Substitutions in a minibinder against a Hyphomicrobiales tail terminator

The starting design is a three-helix minibinder of 67 residues that lies against the tail terminator protein from Hyphomicrobiales. Its first helix crosses a sheet of target strands, while its third runs from the edge of that sheet to a short target helix. All structures and binding effects described here are computed, and none has been measured.

Target sequence: MINTIVERLKAATDLPDVVMAEDLDVITKSTARPSGTTFVIPFREKAKPNTLMSGGFRQHVTEQFLVAIILRHHGDALGAMRAKEFSGFKHAIEQALAGWEPTDMSEPCELVGGEGTPVGNNATVYVQTWETTRFLTVED

Starting binder: GAADRRRLQRFIRLVTWLLAFINNDPGYLPGGEAAIREQEAHEDEFSPSQRRFLRMAQRIVARYKAS

Modelled complex:
Amino acid sequence: MINTIVERLKAATDLPDVVMAEDLDVITKSTARPSGTTFVIPFREKAKPNTLMSGGFRQHVTEQFLVAIILRHHGDALGAMRAKEFSGFKHAIEQALAGWEPTDMSEPCELVGGEGTPVGNNATVYVQTWETTRFLTVED
Amino acid sequence: GAADRRRLQRFIRLVTWLLAFINNDPGYLPGGEAAIREQEAHEDEFSPSQRRFLRMAQRIVARYKAS
């Protein structure tokens, strides 16, 4: 799932970079990345009980993930340019994901919510929460 | 519910601080360490994915401090 989301964002947007969270683990030093660098992070899975009353097995599994954008403020022009750049990144992510069904999932992605958090004087991180669904079946 | 929202917001804080930490100046320390300590206090509530992320965040911060 996470790799499928990353590949979709790379193919369907002009984001400066899209990083899978697992690729962060090799970082030994800070790397200055362009504003708009986007990260895809797994959050949790929620399974519903088996839906088949007899014969077979099927659960709905909701897969929740985060899409985070880092916005840098170093040497910033006034906040107006930042707001326009942010709206563009947010729009691009939403156009790529909303209603799009990952190939390894069973339902389209849906936006759950979004919030921005300033972090010191140098950056803002905007995080969207998304979800999709897969069916867990046993066919072997 | 309110508990689910609170769990999400705590994890978003961890994600936010780590991302700012690794994508900012190497001297940006106050957010990452505090966010990690807050999450350690609630680790028993984490999904497996959240625990893996927390462990990764701990390793990244430790490597930064050693450099």

On the binder's first helix, Phe11, Val15 and Leu19 cover a hydrophobic patch formed by target Phe39, Ile41, Phe43 and Leu66. The helix begins near target Arg44 and Lys46 and ends beside the loop carrying target Ser30 and Thr31. On the third helix, Phe53, Met56 and Ile60 lie over target Ala21 and Leu24, while binder Arg59 and Arg63 form salt bridges with target Asp25. Each round changes the binder, starting from the best design so far, and is judged against that design.

Round 1 changes Arg7 to Glu and Asn24 to Phe, and the predicted effect is positive. Arg7 puts a positive charge beside target Arg44, whereas Glu forms a salt bridge with it. Asn24 has a backbone hydrogen bond to target Ser30, while Phe instead nestles among target Ile70, Arg72, Val119 and Ala123. Relief of repulsion and burial of nonpolar surface could each contribute, and both substitutions are carried forward.

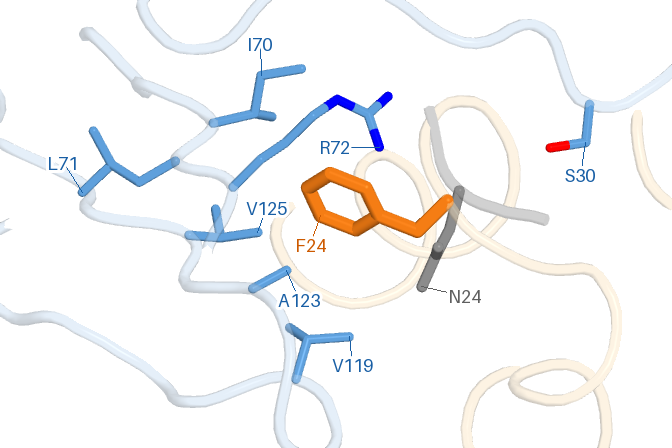
Binder Asn24 to Phe near target Ser30, Ile70, Arg72, Val119 and Ala123, with the old side chain gray, the new one orange and target residues blue. The close-ups each come from a single predicted structure, whose polar contacts are dashed; some don't hold up in repeat predictions, and the text doesn't count them.

In round 2, Phe21 to Val and Phe53 to Leu bring a predicted loss. Position 21 only grazes the target in either form, and Leu53 still meets target Ile41. Nearby, however, binder Ile22 loses its backbone hydrogen bond with target Thr31, and binder Arg63 its salt bridge with target Asp25. The smaller side chains may let the binder settle differently. Neither is kept.

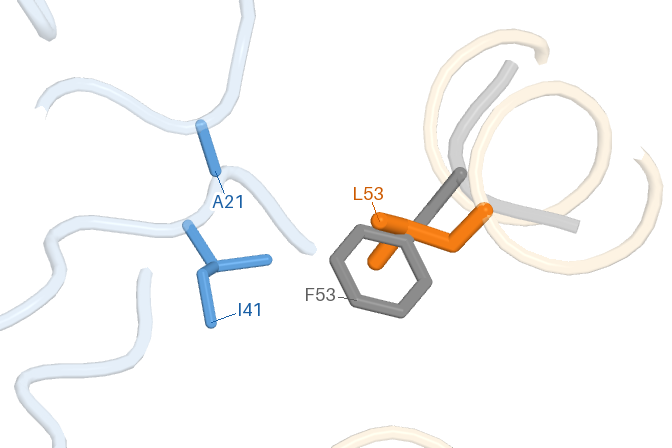
Binder Phe53 to Leu, with target Ala21 and Ile41.

Round 3 takes binder Asp25 to Gly and Ser49 to Ala, and computed binding goes up. Gly25 makes a backbone hydrogen bond to target Ser30, which the Asp only brushes, perhaps because glycine lets the loop turn more freely. Ala49 rests against target Pro42 and Phe43 just as Ser does, but is less polar and generally suits a helix better. Their effects cannot be separated, and both are retained.

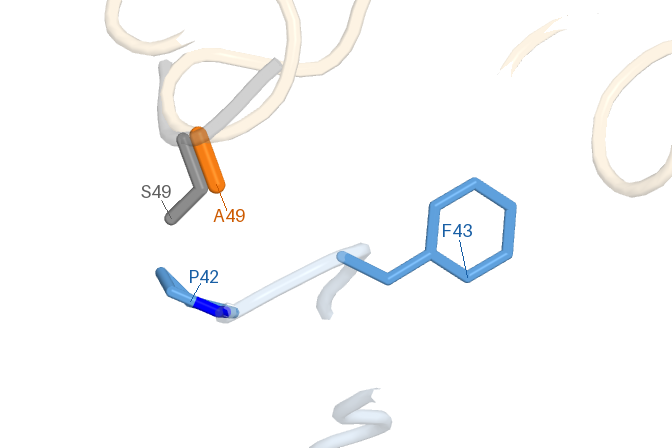
Binder Ser49 to Ala beside target Pro42 and Phe43.

Glu7 to Phe and Phe11 to Met, in round 4, make a poorer predicted binder. Phe7 still lies against target Phe43 and Arg44 but cannot form the salt bridge. Met11 holds on to target Phe43 and loses Ile41 and Leu66, suggesting that a flexible chain fills this patch less well than a ring. The pair is dropped.

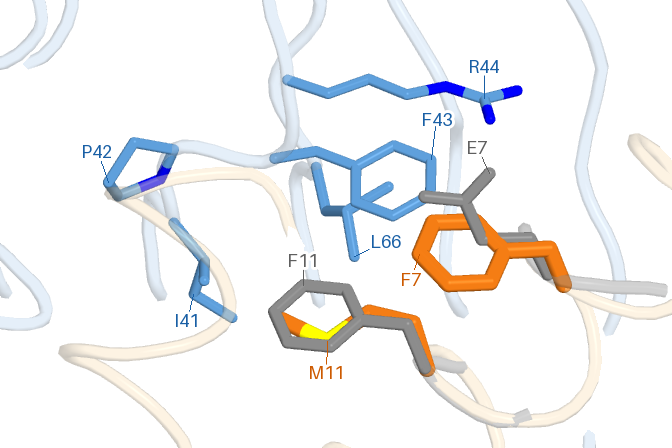
Binder Glu7 to Phe and Phe11 to Met, with target Ile41, Phe43, Arg44 and Leu66.

Round 5 changes only Phe46 to Met, which is predicted to boost binding. Neither side chain at this loop position touches the target consistently. Binder Gln50 gains a hydrogen bond to the backbone of target Phe43, while backbone bonds to target Ser30 disappear. The contacts offer no direct explanation, though a shift in the loop is possible. Met46 joins the best design so far.

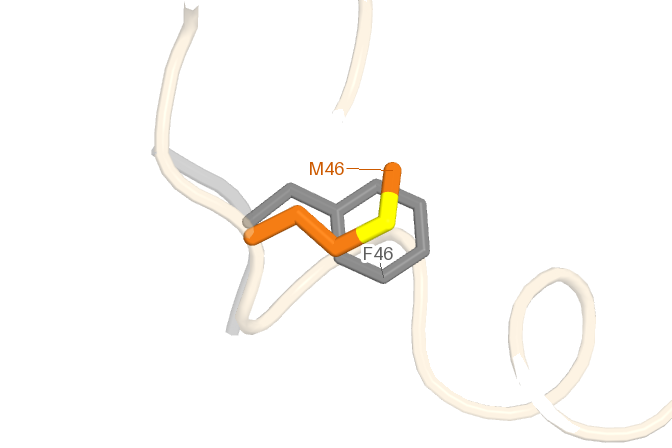
Binder Phe46 to Met, with no target residue near enough to be drawn.

With Phe11 to Tyr in round 6, computed binding is about the same. The ring still covers target Ile41, Phe43 and Leu66, and Tyr adds a hydrogen bond to the backbone of target Pro42, while binder Gln50 loses its bond to target Phe43. The site seems to accommodate a hydroxyl without net benefit, so Phe11 stays.

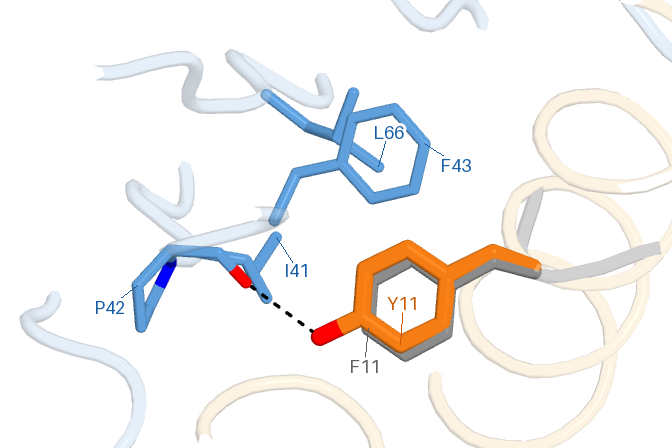
Binder Phe11 to Tyr among target Ile41, Pro42, Phe43 and Leu66.

Round 7, Gln50 to Ser, is predicted to diminish binding and is set aside. From the third helix, Gln lies against target Phe43 and bonds to its backbone, whereas the short Ser scarcely reaches it. Farther away, binder Trp17 loses its contact with target Val119, and binder Tyr28 its hydrogen bond to that residue's backbone.

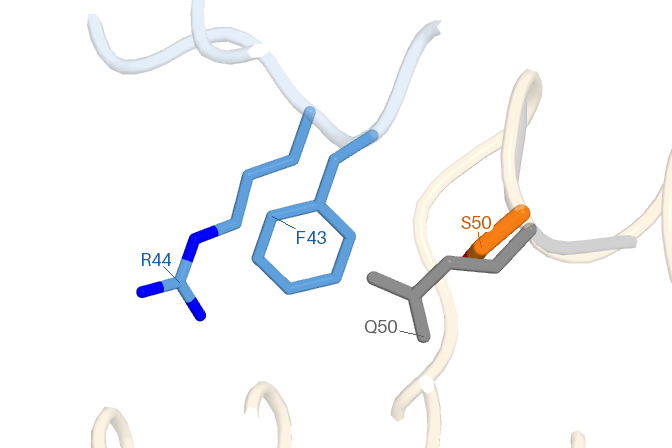
Binder Gln50 to Ser, with target Phe43 and Arg44.

Round 8 tries Gln50 to Thr, and the predicted effect is neutral. Thr gives up the same interactions with target Phe43 as Ser, so their loss alone cannot explain round 7. Here the contacts with target Val119 survive, which may account for the difference, as might the extra methyl group of Thr. Gln50 remains.

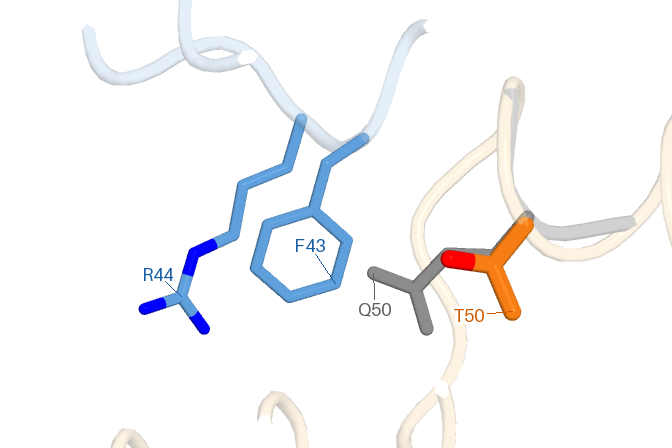
Binder Gln50 to Thr, with target Phe43 and Arg44.

Ser47 to Thr, in round 9, leaves predicted binding essentially unchanged. Either loop residue hydrogen-bonds to the backbone of target Phe43 and touches target Arg44. The shared hydroxyl probably does the work, and Ser47 is kept.

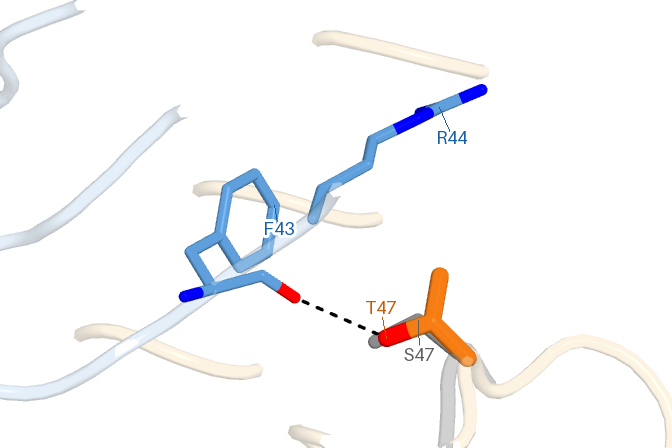
Binder Ser47 to Thr next to target Phe43 and Arg44.

Round 10 combines Trp17 to Tyr with Tyr28 to Phe, for no clear predicted gain or loss. Both new rings lean on target Val119 as the old ones do. Phe28 lacks the hydrogen bond that Tyr makes to the backbone there, so that bond appears dispensable in this pairing. Neither substitution is adopted.

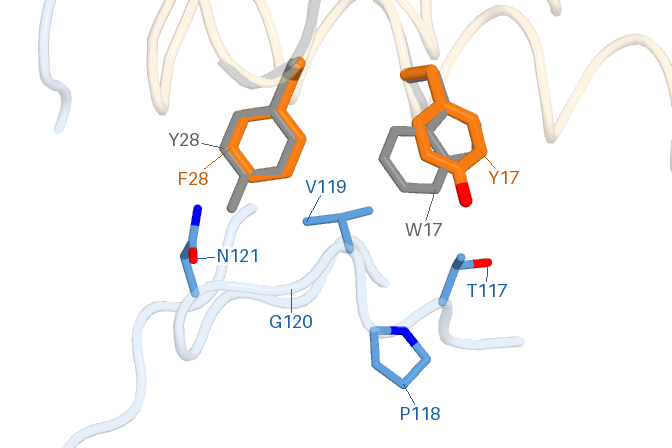
Binder Trp17 to Tyr and Tyr28 to Phe around target Pro118, Val119 and Gly120.

In round 11, Phe11 to Leu and Phe53 to Tyr produce a large predicted loss. Leu11 reaches target Phe43 and Leu66 but no longer Ile41. Tyr53 keeps target Ala21 and Ile41 and adds Pro42, while binder Gln50 and Arg63 lose hydrogen bonds to the target backbone. Poorer filling at position 11 would echo round 4, but the new hydroxyl at 53 may also be costly. Both are discarded.

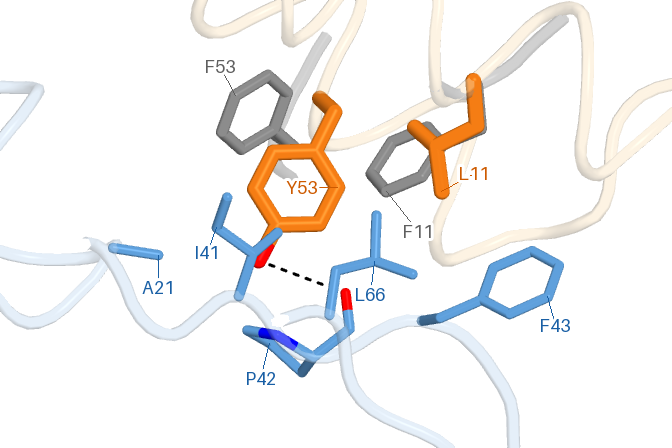
Binder Phe11 to Leu and Phe53 to Tyr, with target Ala21, Ile41, Pro42, Phe43 and Leu66.

Round 12 changes Glu7 to Asp and Arg63 to Glu, and computed binding holds roughly level. Asp7 preserves the salt bridge with target Arg44, though not the packing of the longer Glu. Glu63 gives up the salt bridge with target Asp25 and the hydrogen bonds to the backbone of target Asp25 and Ile27. These interactions may be worth little because water competes for them at the rim. The best design so far is unchanged.

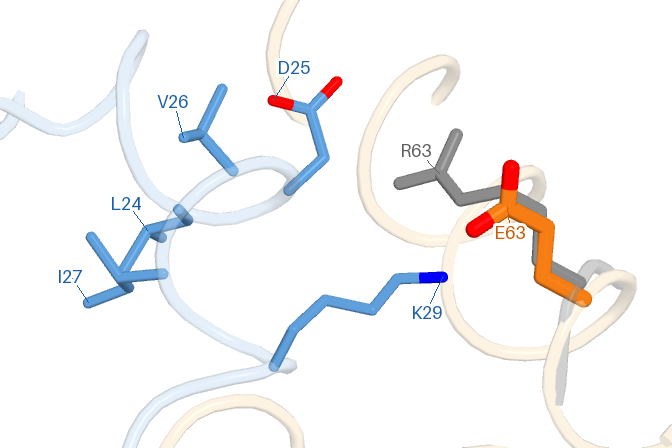
Binder Arg63 to Glu near target Asp25, Ile27 and Lys29.

Tyr28 to His gives a comparable predicted binder in round 13. From the second helix, His reproduces both the packing against target Val119 and the hydrogen bond to its backbone. A smaller polar ring seems sufficient, but Tyr28 stays.

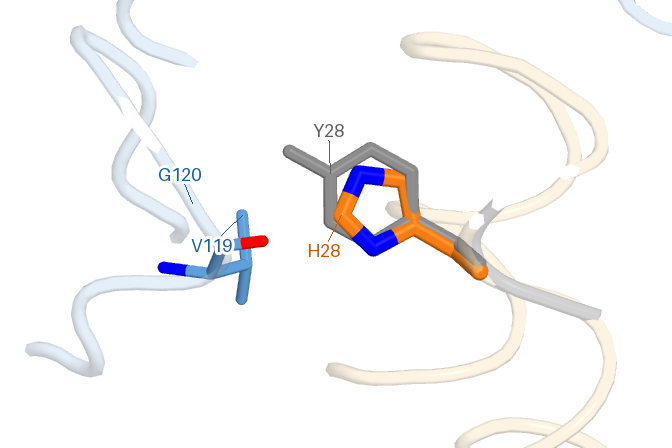
Binder Tyr28 to His beside target Val119 and Gly120.

Round 14 pairs Ile12 to Met with Val15 to Leu, and the predicted effect is negative. Met12 keeps the contacts with target Glu115 and Val127, and Leu15 touches target Val127 as well as Ile41. Yet binder Glu7 slips off target Phe43, and binder Phe24 off target Val119. Longer side chains in the middle of the first helix may keep its ends from seating, and the pair is not retained.

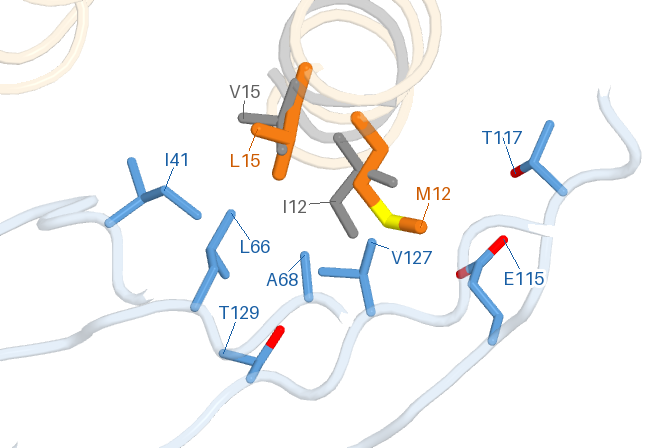
Binder Ile12 to Met and Val15 to Leu over target Ile41, Leu66, Glu115 and Val127.

In round 15, Glu7 to Gln and Asn23 to Ala make little difference to predicted binding. Gln7 loses the salt bridge with target Arg44 and has no lasting contact. Ala23 replaces the hydrogen bond from Asn to target Arg33 with one between their backbones, and still touches target Ile70. Backbone bonds to target Ser30 also return. The salt bridge is thus either modest in value or compensated here. Neither change is taken forward.

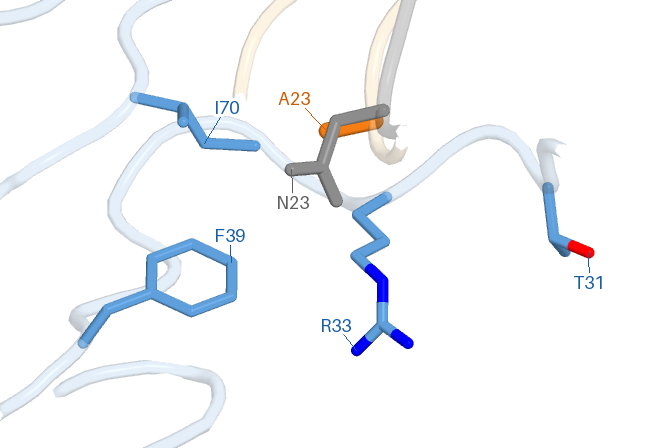
Binder Asn23 to Ala, with target Thr31, Arg33, Phe39 and Ile70.

Round 16 introduces Phe11 to Asp and Arg63 to His, and computed binding goes down sharply. The binder can no longer be placed reliably on the target, so its new contacts are unknown. Since position 63 tolerates Glu in round 12, the likelier cause is a charge replacing the ring that covers target Ile41, Phe43 and Leu66. The variant is dropped.

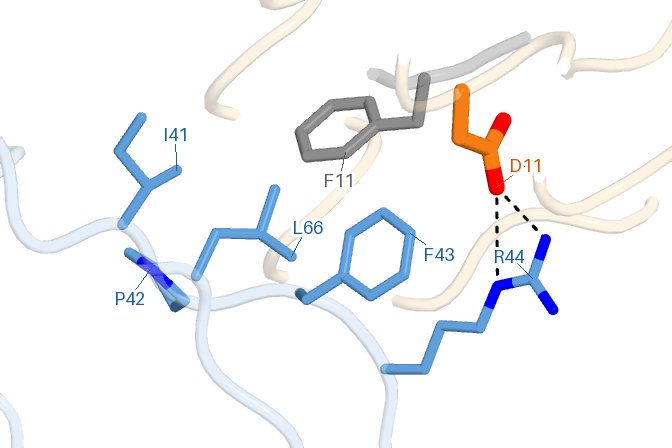
Binder Phe11 to Asp, with target Ile41, Phe43 and Leu66.

Leu19 to Trp and Met56 to Asn, in round 17, yield a far poorer predicted binder. Trp19 extends beyond target Phe39 to Thr37, Ile70 and Val125, while Asn56 keeps target Leu24 but loses Ala21 and Asp25. The backbone bond from binder Ile22 to target Thr31 breaks, as does the salt bridge from binder Arg59 to target Asp25. The bulky Trp may wedge the surfaces apart, or the polar Asn may cover the target helix poorly. Neither is kept.

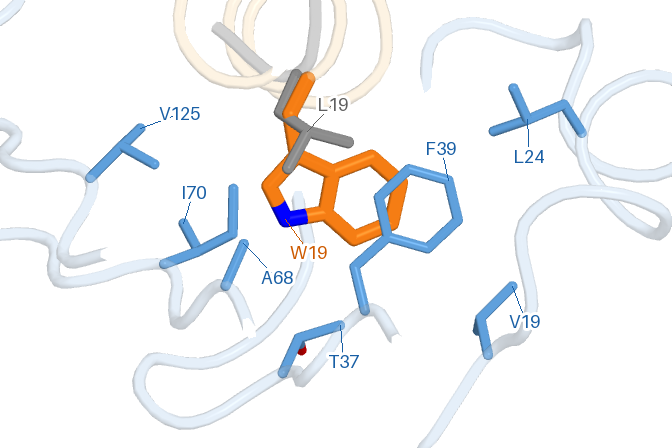
Binder Leu19 to Trp among target Thr37, Phe39, Ile70 and Val125.

Round 18 changes Phe24 to Trp and Arg59 to Lys, with no appreciable predicted effect. Lys59 maintains the salt bridge with target Asp25. Trp24 keeps the contacts of Phe and adds target Leu71 and Val125, but binder Ile22 loses its hold on target Ile27 and Thr31, which may offset the extra packing. Phe24 and Arg59 remain.

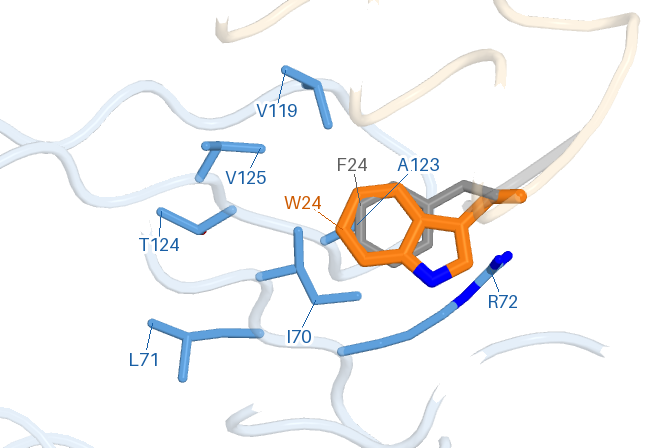
Binder Phe24 to Trp, with target Ile70, Leu71, Arg72, Val119, Ala123 and Val125.

The best design overall is the one from round 5, a far better predicted binder than the start, with a confidently modelled interface. It carries Arg7 to Glu, Asn24 to Phe, Asp25 to Gly, Phe46 to Met and Ser49 to Ala.

Final binder: GAADRRELQRFIRLVTWLLAFINFGPGYLPGGEAAIREQEAHEDEMSPAQRRFLRMAQRIVARYKAS

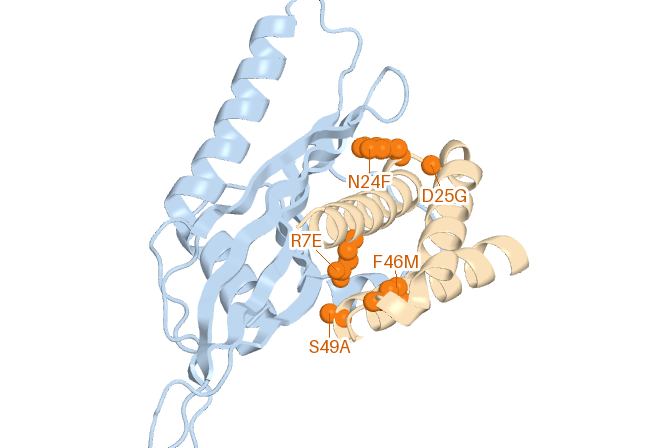
The final complex, with the target pale blue, the binder pale orange and side chains that differ from the start as orange spheres.

For this target, the predictions favor a closely fitted hydrophobic face on the binder's first helix. Position 11 does best with Phe or Tyr over target Ile41, Phe43 and Leu66. Variants with Met, Leu or Asp there all lose predicted binding, although each carries a second substitution. Another aromatic residue, Phe or Trp, suits position 24 against target Ile70 and Val119. Binder Ile12, Val15, Leu19, Phe53 and Met56 complete the nonpolar interface and are best preserved, as is Phe21, since the paired changes involving them all fare worse, even where they add contacts.

Around this core, the predictions favor an acidic or neutral polar residue at binder position 7, facing target Arg44, and a small hydroxyl side chain at 47 for the backbone of target Phe43. They also favor Gly25 together with Ala49, Met at 46, and Gln or Thr over Ser at 50. Binder positions 17, 23, 28, 59 and 63 tolerate at least some replacements. The main things to avoid appear to be a positive charge beside target Arg44, charged or small polar groups on the hydrophobic patches, and extra bulk where the first helix already lies close to the sheet.